# A nanobody against a SnoaL-like protein

The target was a SnoaL-like domain-containing protein. Its site comprised a helical surface and an adjoining patch of aromatic and methionine side chains, bordered by loops.

Target sequence: MVDDQVSRNLKGMDDLDFTGWNRADWDGVFAHHHTDDVLVDWKGQPPTRGVREHIDAMKAYVASVGGTPPQITSHPIAFGSGEWTCVIGEFEGGGRMVTVAKWHDGAIAEEYIWA

Starting nanobody: AVQLQASGGGFVQPGGSLRLSCAASGFSIRFYSSGWFRQAPGKEREFVSYIRGKDGTTYYEDSVKGRFTISRDNSKNTVYLQMNSLRAEDTATYYCAALKLGRGIFDFRLYWGQGTQVTVSS

Structure prediction before any mutation:
Amino acid sequence: MVDDQVSRNLKGMDDLDFTGWNRADWDGVFAHHHTDDVLVDWKGQPPTRGVREHIDAMKAYVASVGGTPPQITSHPIAFGSGEWTCVIGEFEGGGRMVTVAKWHDGAIAEEYIWA
Amino acid sequence: AVQLQASGGGFVQPGGSLRLSCAASGFSIRFYSSGWFRQAPGKEREFVSYIRGKDGTTYYEDSVKGRFTISRDNSKNTVYLQMNSLRAEDTATYYCAALKLGRGIFDFRLYWGQGTQVTVSS
Repeated sequence: MVDDQVSRNLKGMDDLDFTGWNRADWDGVFAHHHTDDVLVDWKGQPPTRGVREHIDAMKAYVASVGGTPPQITSHPIAFGSGEWTCVIGEFEGGGRMVTVAKWHDGAIAEEYIWA
Repeated sequence: AVQLQASGGGFVQPGGSLRLSCAASGFSIRFYSSGWFRQAPGKEREFVSYIRGKDGTTYYEDSVKGRFTISRDNSKNTVYLQMNSLRAEDTATYYCAALKLGRGIFDFRLYWGQGTQVTVSS
């Protein structure tokens, strides 16, 4: 039996990655799926606090790789429990990331990323 | 400690010029892609220009091409933005950033400087 909250949050994760990230819709779909004060914890560097700080970091990264976001092509593993989701994203051309997110009222409050 | 110190902002009339500087300390800028972003009040932070660390290739947002020139002096560990033919829509806080890419996707290290204000008004 799938938790209704988990199903909504997994749909949010799809929308975040396949529309928000892939189309660089920073102030629209990307921002929409995060709380204003979201914690984002990347392996190997200090975490960011705030959706604006997260977006600014992503813009800087995208500029550094040539101006186009690396495209996420699928979520082959996606599940959740309670307020949490765990998703593996696969990138065009290879590479994977694992995103563990804690949601609050349909928006990500905490996001932990391994790539 | 790693720091980026941005300076050179000010008030200027339309058609004027300013030169922004971003001095890095605690790391060598030559190993980083670095450049400038800007944020007008009520707007998202926007890419302006960058230099790739690996090969020195420059890139510019379309609205600033031909007016802005990014450069880097590795001996001074500093990135510059020469802004000519300034327009009211260039009014913003300008931030420098430096980013080193690792081998994997999302394997990167990013530093931001504090902003310097550029105001273009008659």

Residues are numbered sequentially along each chain, not by an antibody convention. All structures and binding outcomes were computed predictions; none was measured in an assay.

The nanobody's framework and binding loops (CDRs) lay along the target helix from Asp56 to Val65, while CDR3 also reached target Trp21, Trp42, Phe91 and Met97. Each candidate was made from and compared with the parent, the best design so far.

## Tyr59Thr and Arg109Lys

Binder Tyr59, in CDR2, had no steady target contact, and Arg109, in CDR3, only grazed target Gly44 and Gln45. Swapping in threonine and lysine gave a stronger predicted binder, which became the parent. Contacts at both positions were unchanged and did not explain the gain.

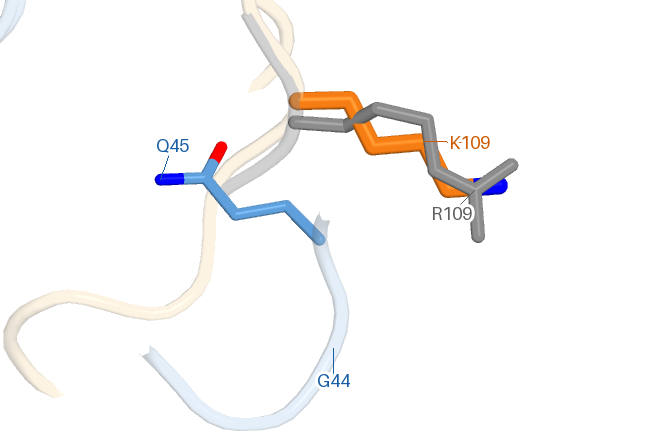
Arg109Lys beside target Gly44 and Gln45, with the old side chain gray, the new one orange and target residues blue. Only one of the repeated predictions is pictured each time, with dashes for its possible hydrogen bonds; the discussion ignores those that don't recur across predictions.

## Phe106Leu and Phe108Arg

In CDR3, Phe106 nestled among target Trp21, Trp42, Tyr61, Phe91 and Met97, with a backbone hydrogen bond to Tyr61. Binder Phe108 touched target Gln45, Met58 and Tyr61. For predicted binding, the pair was severely detrimental, and the parent stayed. No reliable pose emerged; placing a charge in largely nonpolar surroundings may have contributed.

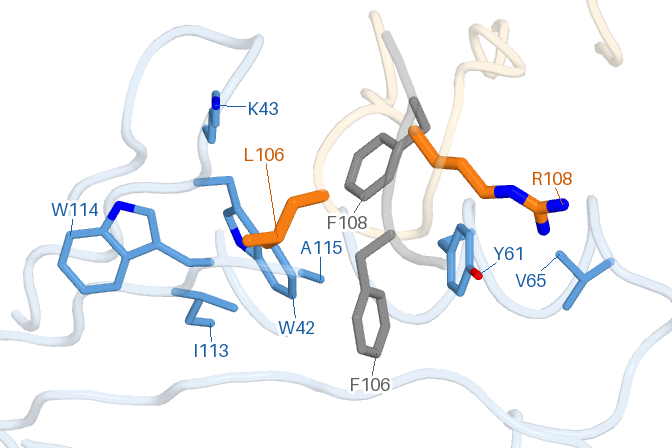
Phe106Leu and Phe108Arg overlaid on the parent's pose, near target Trp42, Tyr61 and Val65.

## Leu101Trp and Lys109Ser

Leu101 of CDR3 rested on target Tyr61, Ser64 and Val65, while binder Lys109 brushed target Gly44 and Gln45. With these substitutions introduced, predicted binding weakened sharply, and both were dropped. The complex was uncertain, but tryptophan may have been too bulky against the helix.

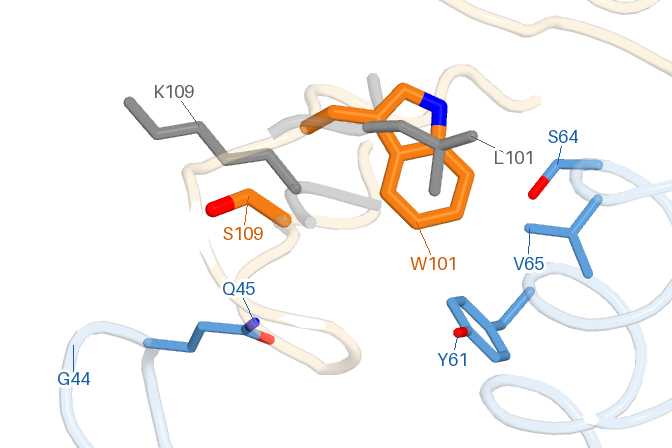
Leu101Trp and Lys109Ser with target Gly44, Gln45, Tyr61, Ser64 and Val65.

## Phe106Leu and Phe108Asn

The two binder rings flanking target Tyr61 gave way to leucine and a small amide. The pair likely disfavored complex formation strongly and was discarded. No dependable pose was found, and the cost could not be divided between the substitutions.

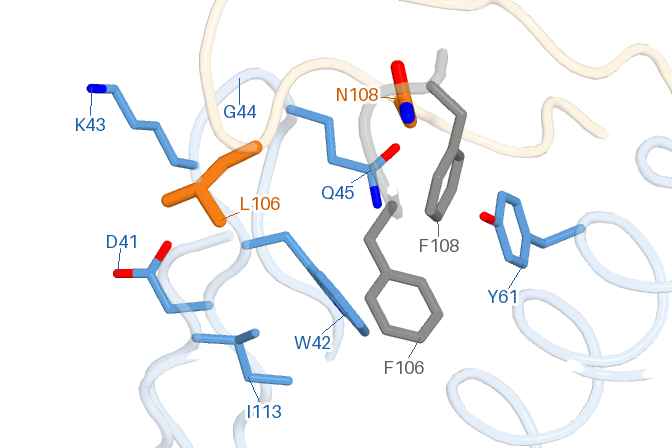
Phe106Leu and Phe108Asn overlaid on the parent's pose, near target Trp42, Gln45 and Tyr61.

## Ile105Thr and Phe106Tyr

Binder Ile105 lay against target Pro70 and Phe91, beside binder Phe106 in the aromatic patch. Swapping in threonine and tyrosine left a far weaker predicted binder, which was set aside. Its placement was unresolved. Each substitution added a hydroxyl, which is costly to bury without a partner and may have suited this patch poorly.

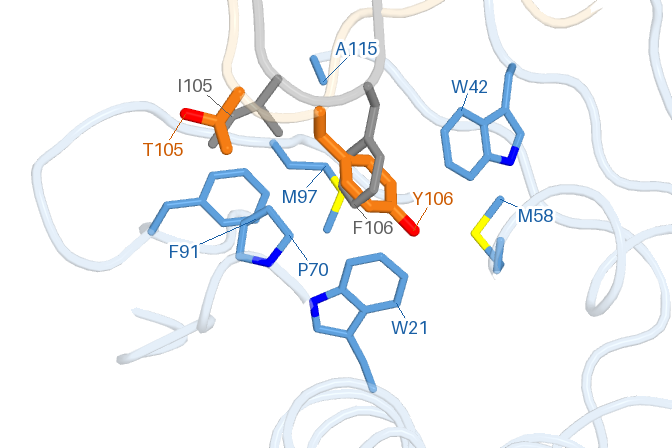
Ile105Thr and Phe106Tyr among target Trp21, Trp42, Pro70, Phe91 and Met97.

## Ser33His and Phe108His

Ser33 of CDR1 touched target Ser64, and binder Phe108 met target Gln45, Met58 and Tyr61. The two histidines were highly detrimental to modelled binding and were not kept. No clear pose resulted. Histidine might have crowded the helix at position 33, or been too polar at 108.

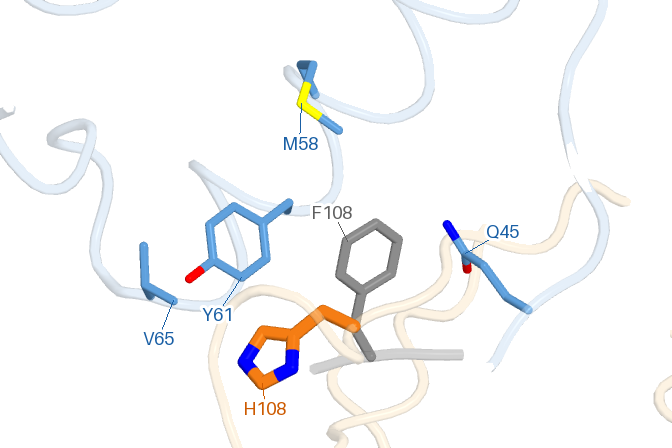
Phe108His overlaid on the parent's pose, near target Gln45, Met58 and Tyr61.

## Tyr50Phe and Phe108Asn

Tyr50 of CDR2, against target Ala63 and Ser64, lost its hydroxyl, and binder Phe108 lost the ring that met target Met58 and Tyr61. Predicted binding fell steeply, and the parent stood. The geometry was uncertain, but Phe108Asn had now fared badly with two different partners, suggesting that the ring mattered.

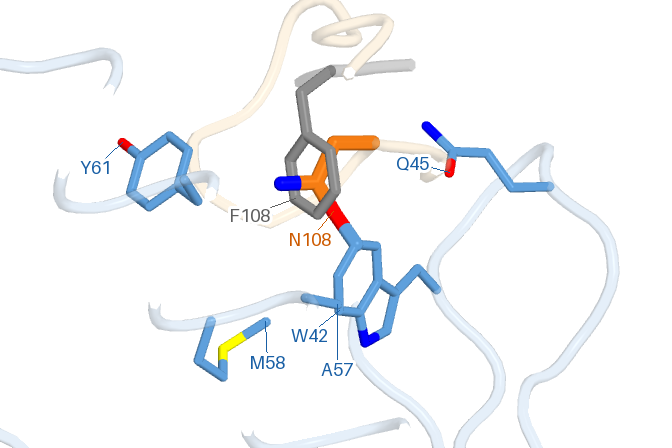
Phe108Asn with target Trp42, Gln45, Met58 and Tyr61.

## Ser33Thr and Leu110Ala

Binder Ser33 adjoined target Ser64, while Leu110 of CDR3 covered target Ala57 and Ala60. These substitutions likely disfavored complex formation heavily and were dropped. The binder could not be placed reliably. Alanines leave a helix face low and nonpolar, and covering this one may have required leucine's reach.

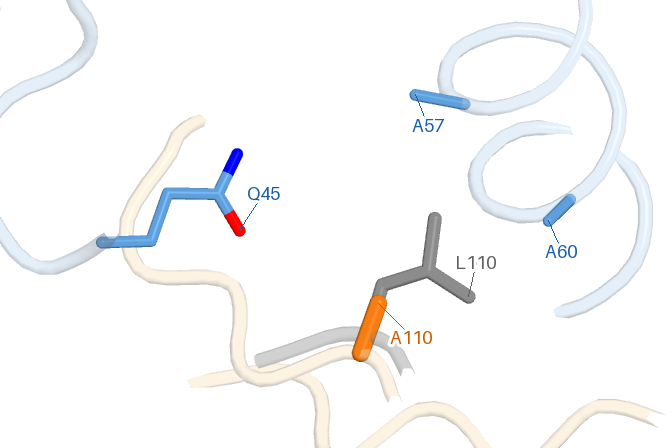
Leu110Ala overlaid on the parent's pose, near target Gln45, Ala57 and Ala60.

## Ile105Trp and Lys109Thr

Binder Ile105 contacted target Pro70 and Phe91, and binder Lys109 skimmed target Gly44 and Gln45. Swapping in tryptophan and threonine gave a weaker predicted binder, so the parent remained. Trp105 kept the same partners, and Thr109 just reached target Gln45. The large ring apparently added bulk without improving the fit, though the contacts showed no clear cause.

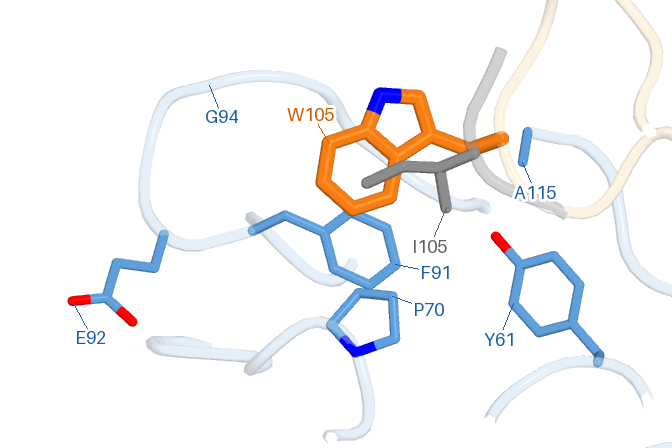
Ile105Trp with target Tyr61, Pro70, Phe91 and Gly94.

## Ile105Pro and Phe106Leu

These substitutions replaced binder Ile105, on target Pro70 and Phe91, and binder Phe106, in the aromatic patch. For predicted binding the pair was beneficial, and this candidate became the parent.

Pro105 kept isoleucine's partners. Leu106 retained those of phenylalanine, including the backbone hydrogen bond to target Tyr61, and added target Met58. Elsewhere, binder Leu110 gained a backbone hydrogen bond to target Gln45, while binder Leu101 lost contact with target Ser64. Proline restricts the backbone and may have shaped the loop so that leucine seated well. Neither substitution could be credited alone, but position 106 evidently did not require an aromatic ring in this setting.

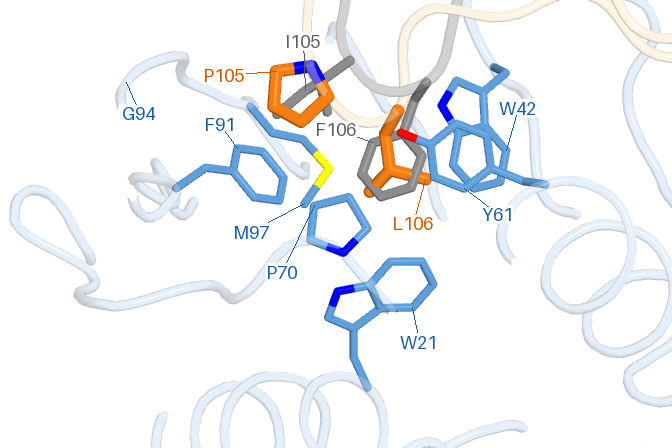
Ile105Pro and Phe106Leu among target Trp21, Trp42, Tyr61, Pro70, Phe91 and Met97.

## Phe108Leu and Leu110Thr

Binder Phe108 now lay against target Trp42, Met58 and Tyr61, and binder Leu110 against target Ala57 and Ala60; both made backbone hydrogen bonds to target Gln45. When leucine and threonine were introduced, predicted binding weakened greatly, and neither was retained. No trustworthy pose emerged, but the smaller side chains may have left both surfaces poorly covered.

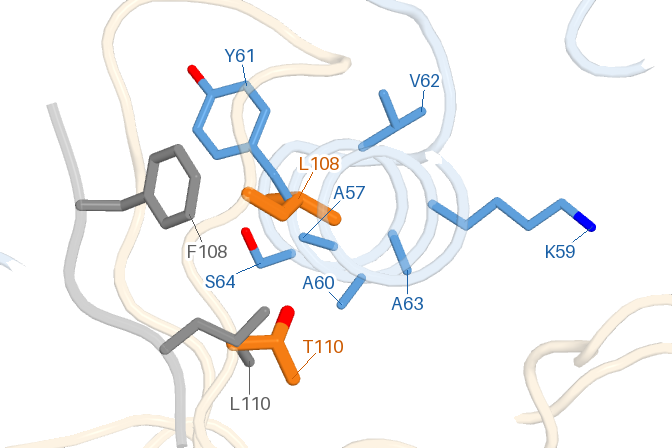
Phe108Leu and Leu110Thr overlaid on the parent's pose, near target Ala57, Ala60 and Tyr61.

## Leu99Phe and Leu110Ser

Leu99 of CDR3 touched target Ala60, Tyr61 and Ser64, sharing the alanine with binder Leu110. The pair likely disfavored complex formation strongly and was discarded. With the pose unresolved, crowding at 99 and lost nonpolar contact at 110 were both plausible causes.

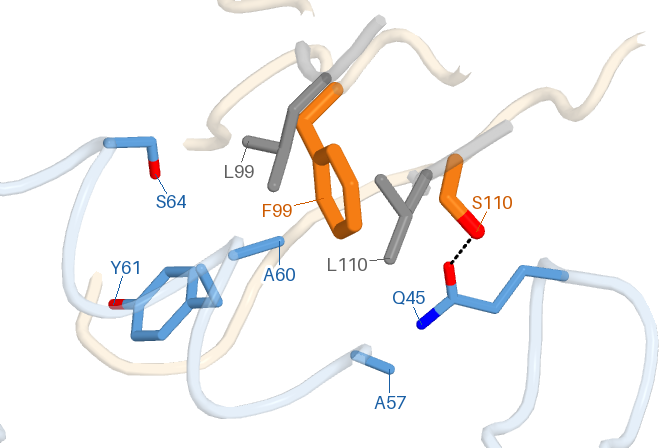
Leu99Phe and Leu110Ser with target Ala57, Ala60, Tyr61 and Ser64.

## Phe108Val and Leu110Tyr

Binder Phe108, beside target Trp42, Met58 and Tyr61, shrank, while binder Leu110, over the helix alanines, grew. The exchange left a much weaker predicted binder, which was not kept. No pose was dependable, but extra bulk at one position apparently could not replace bulk removed from the other.

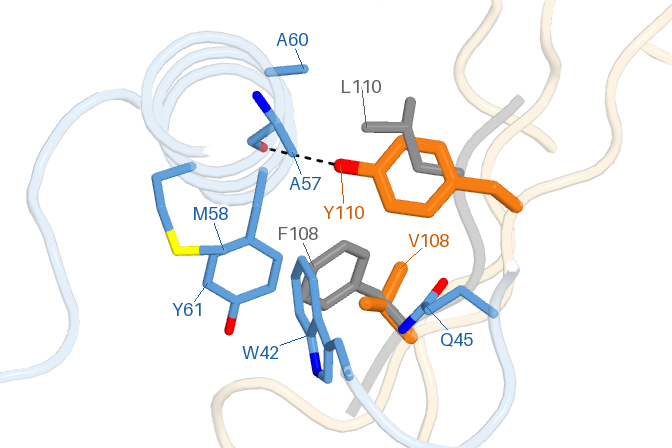
Phe108Val and Leu110Tyr with target Trp42, Ala57, Met58, Ala60 and Tyr61.

## Leu101Ile and Asp107Tyr

In CDR3, Leu101 rested on target Tyr61 and Val65, and binder Asp107 grazed target Ala115. For modelled binding, the pair was very detrimental, and the parent stayed. Ile101 held target Tyr61 but lost Val65, while Tyr107 found no lasting partner. Branching nearer the backbone may have spoiled the fit at 101, although losing aspartate could also have altered the loop.

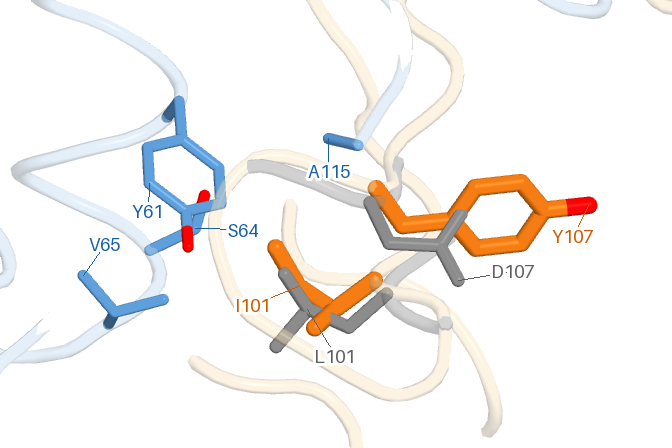
Leu101Ile and Asp107Tyr with target Tyr61, Ser64, Val65 and Ala115.

## Ser33Asp and Ser34Ala

Neither CDR1 serine had a steady target contact in this parent. With aspartate and alanine introduced, predicted binding improved, and the candidate became the parent.

Asp33 formed a hydrogen bond to target Ser64, whereas Ala34 made no lasting contact. Binder Tyr50 gained a hydrogen bond to the backbone of target Ala60, and binder Leu101 regained target Ser64. A carboxylate is a good acceptor for a serine hydroxyl and may have anchored this edge, though an indirect contribution from alanine remained possible.

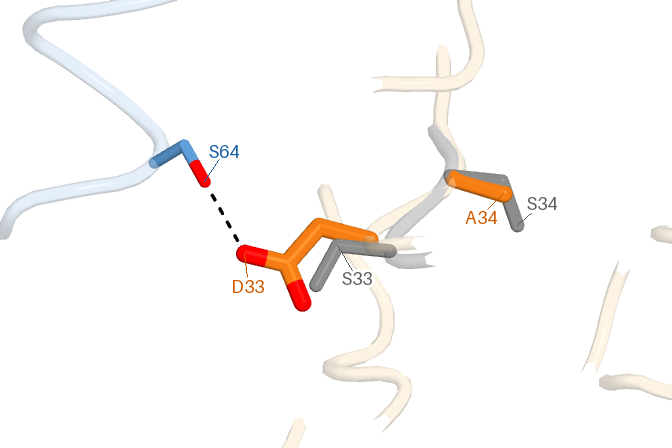
Ser33Asp and Ser34Ala with target Ser64.

## Pro105Ser and Phe108Leu

Binder Pro105 met target Pro70 and Phe91, and binder Phe108 met target Trp42, Met58 and Tyr61. The substitutions likely disfavored complex formation greatly and were dropped. No reliable structure resulted; a looser loop or reduced nonpolar packing could have been responsible.

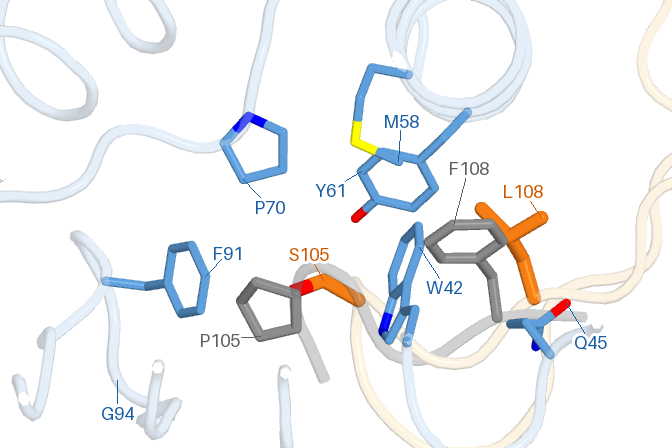
Pro105Ser and Phe108Leu with target Trp42, Met58, Tyr61, Pro70 and Phe91.

## Pro105Ile and Phe108Lys

Binder Pro105, on target Pro70 and Phe91, reverted to isoleucine, and lysine replaced the ring beside target Trp42, Met58 and Tyr61. This left a far weaker predicted binder, and the parent stood. The pose was uncertain, but the result fit the inference that position 108 favored phenylalanine.

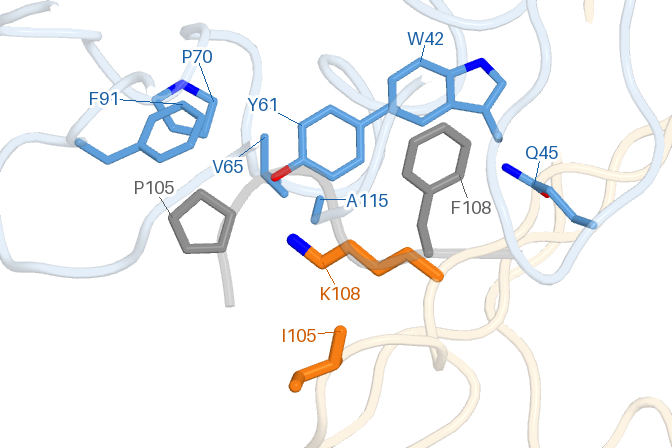
Pro105Ile and Phe108Lys overlaid on the parent's pose, near target Trp42, Tyr61, Pro70 and Phe91.

## Asp33Ser and Leu110Arg

Binder Asp33 hydrogen-bonded to target Ser64, while binder Leu110 covered target Ala57 and Ala60 and made a backbone hydrogen bond to Gln45. The pair was severely detrimental to predicted binding and was discarded. No clear pose emerged. Losing the carboxylate, or setting a long charged side chain on the alanines, may have been the cause.

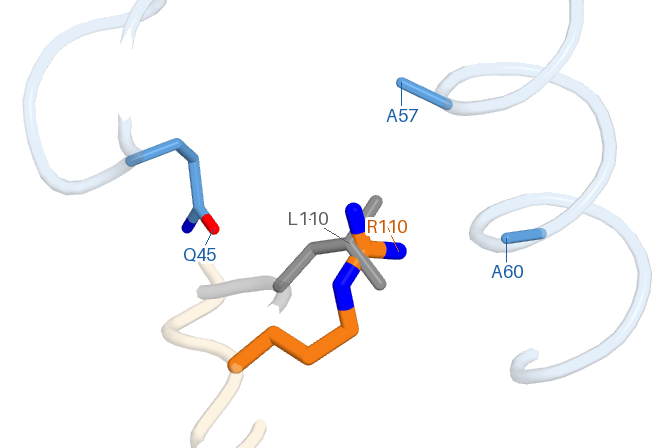
Leu110Arg with target Gln45, Ala57 and Ala60.

## The resulting nanobody

The best design was the Ser33Asp and Ser34Ala candidate, which also carried Tyr59Thr, Ile105Pro, Phe106Leu and Arg109Lys. It was predicted to be a far better binder than the starting nanobody, with a confidently modelled interface.

Final sequence: AVQLQASGGGFVQPGGSLRLSCAASGFSIRFYDAGWFRQAPGKEREFVSYIRGKDGTTTYEDSVKGRFTISRDNSKNTVYLQMNSLRAEDTATYYCAALKLGRGPLDFKLYWGQGTQVTVSS

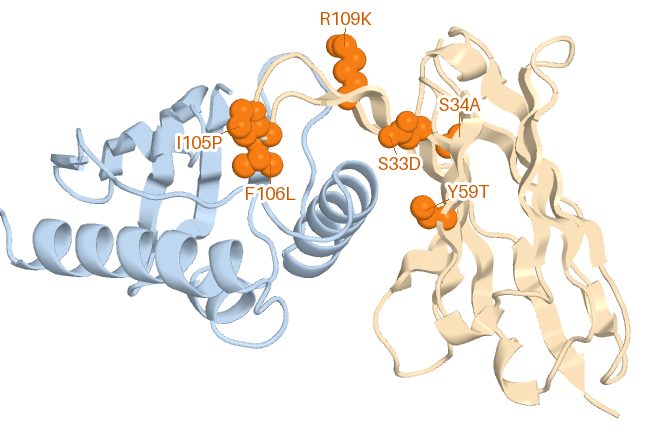
The whole final complex, with the target pale blue, the binder pale orange and side chains differing from the start as orange spheres.

## What the target wanted from a binder

The predictions favored a closely fitted, nonpolar CDR3 face around target Tyr61. Binder Leu99, Leu101 and Leu110 covered the helix, Phe108 met target Trp42 and Met58, and binder Pro105 paired with Leu106 served the aromatic patch. Polar bonds bordered this core, joining the CDR3 backbone to target Gln45 and binder Asp33 to target Ser64. Framework Glu44, Arg45 and Glu46 formed salt bridges to target Arg52, Asp56 and Lys59, respectively, though their importance was untested.

The predictions disfavored candidates with polar side chains at binder positions 105 or 106, or large rings at 99, 101 or 105. Every candidate that replaced Phe108 or Leu110 fared far worse. Because substitutions always came in pairs, these preferences remained inferences, but they pointed to preserving the core's shape and adding hydrogen bonds at its rim.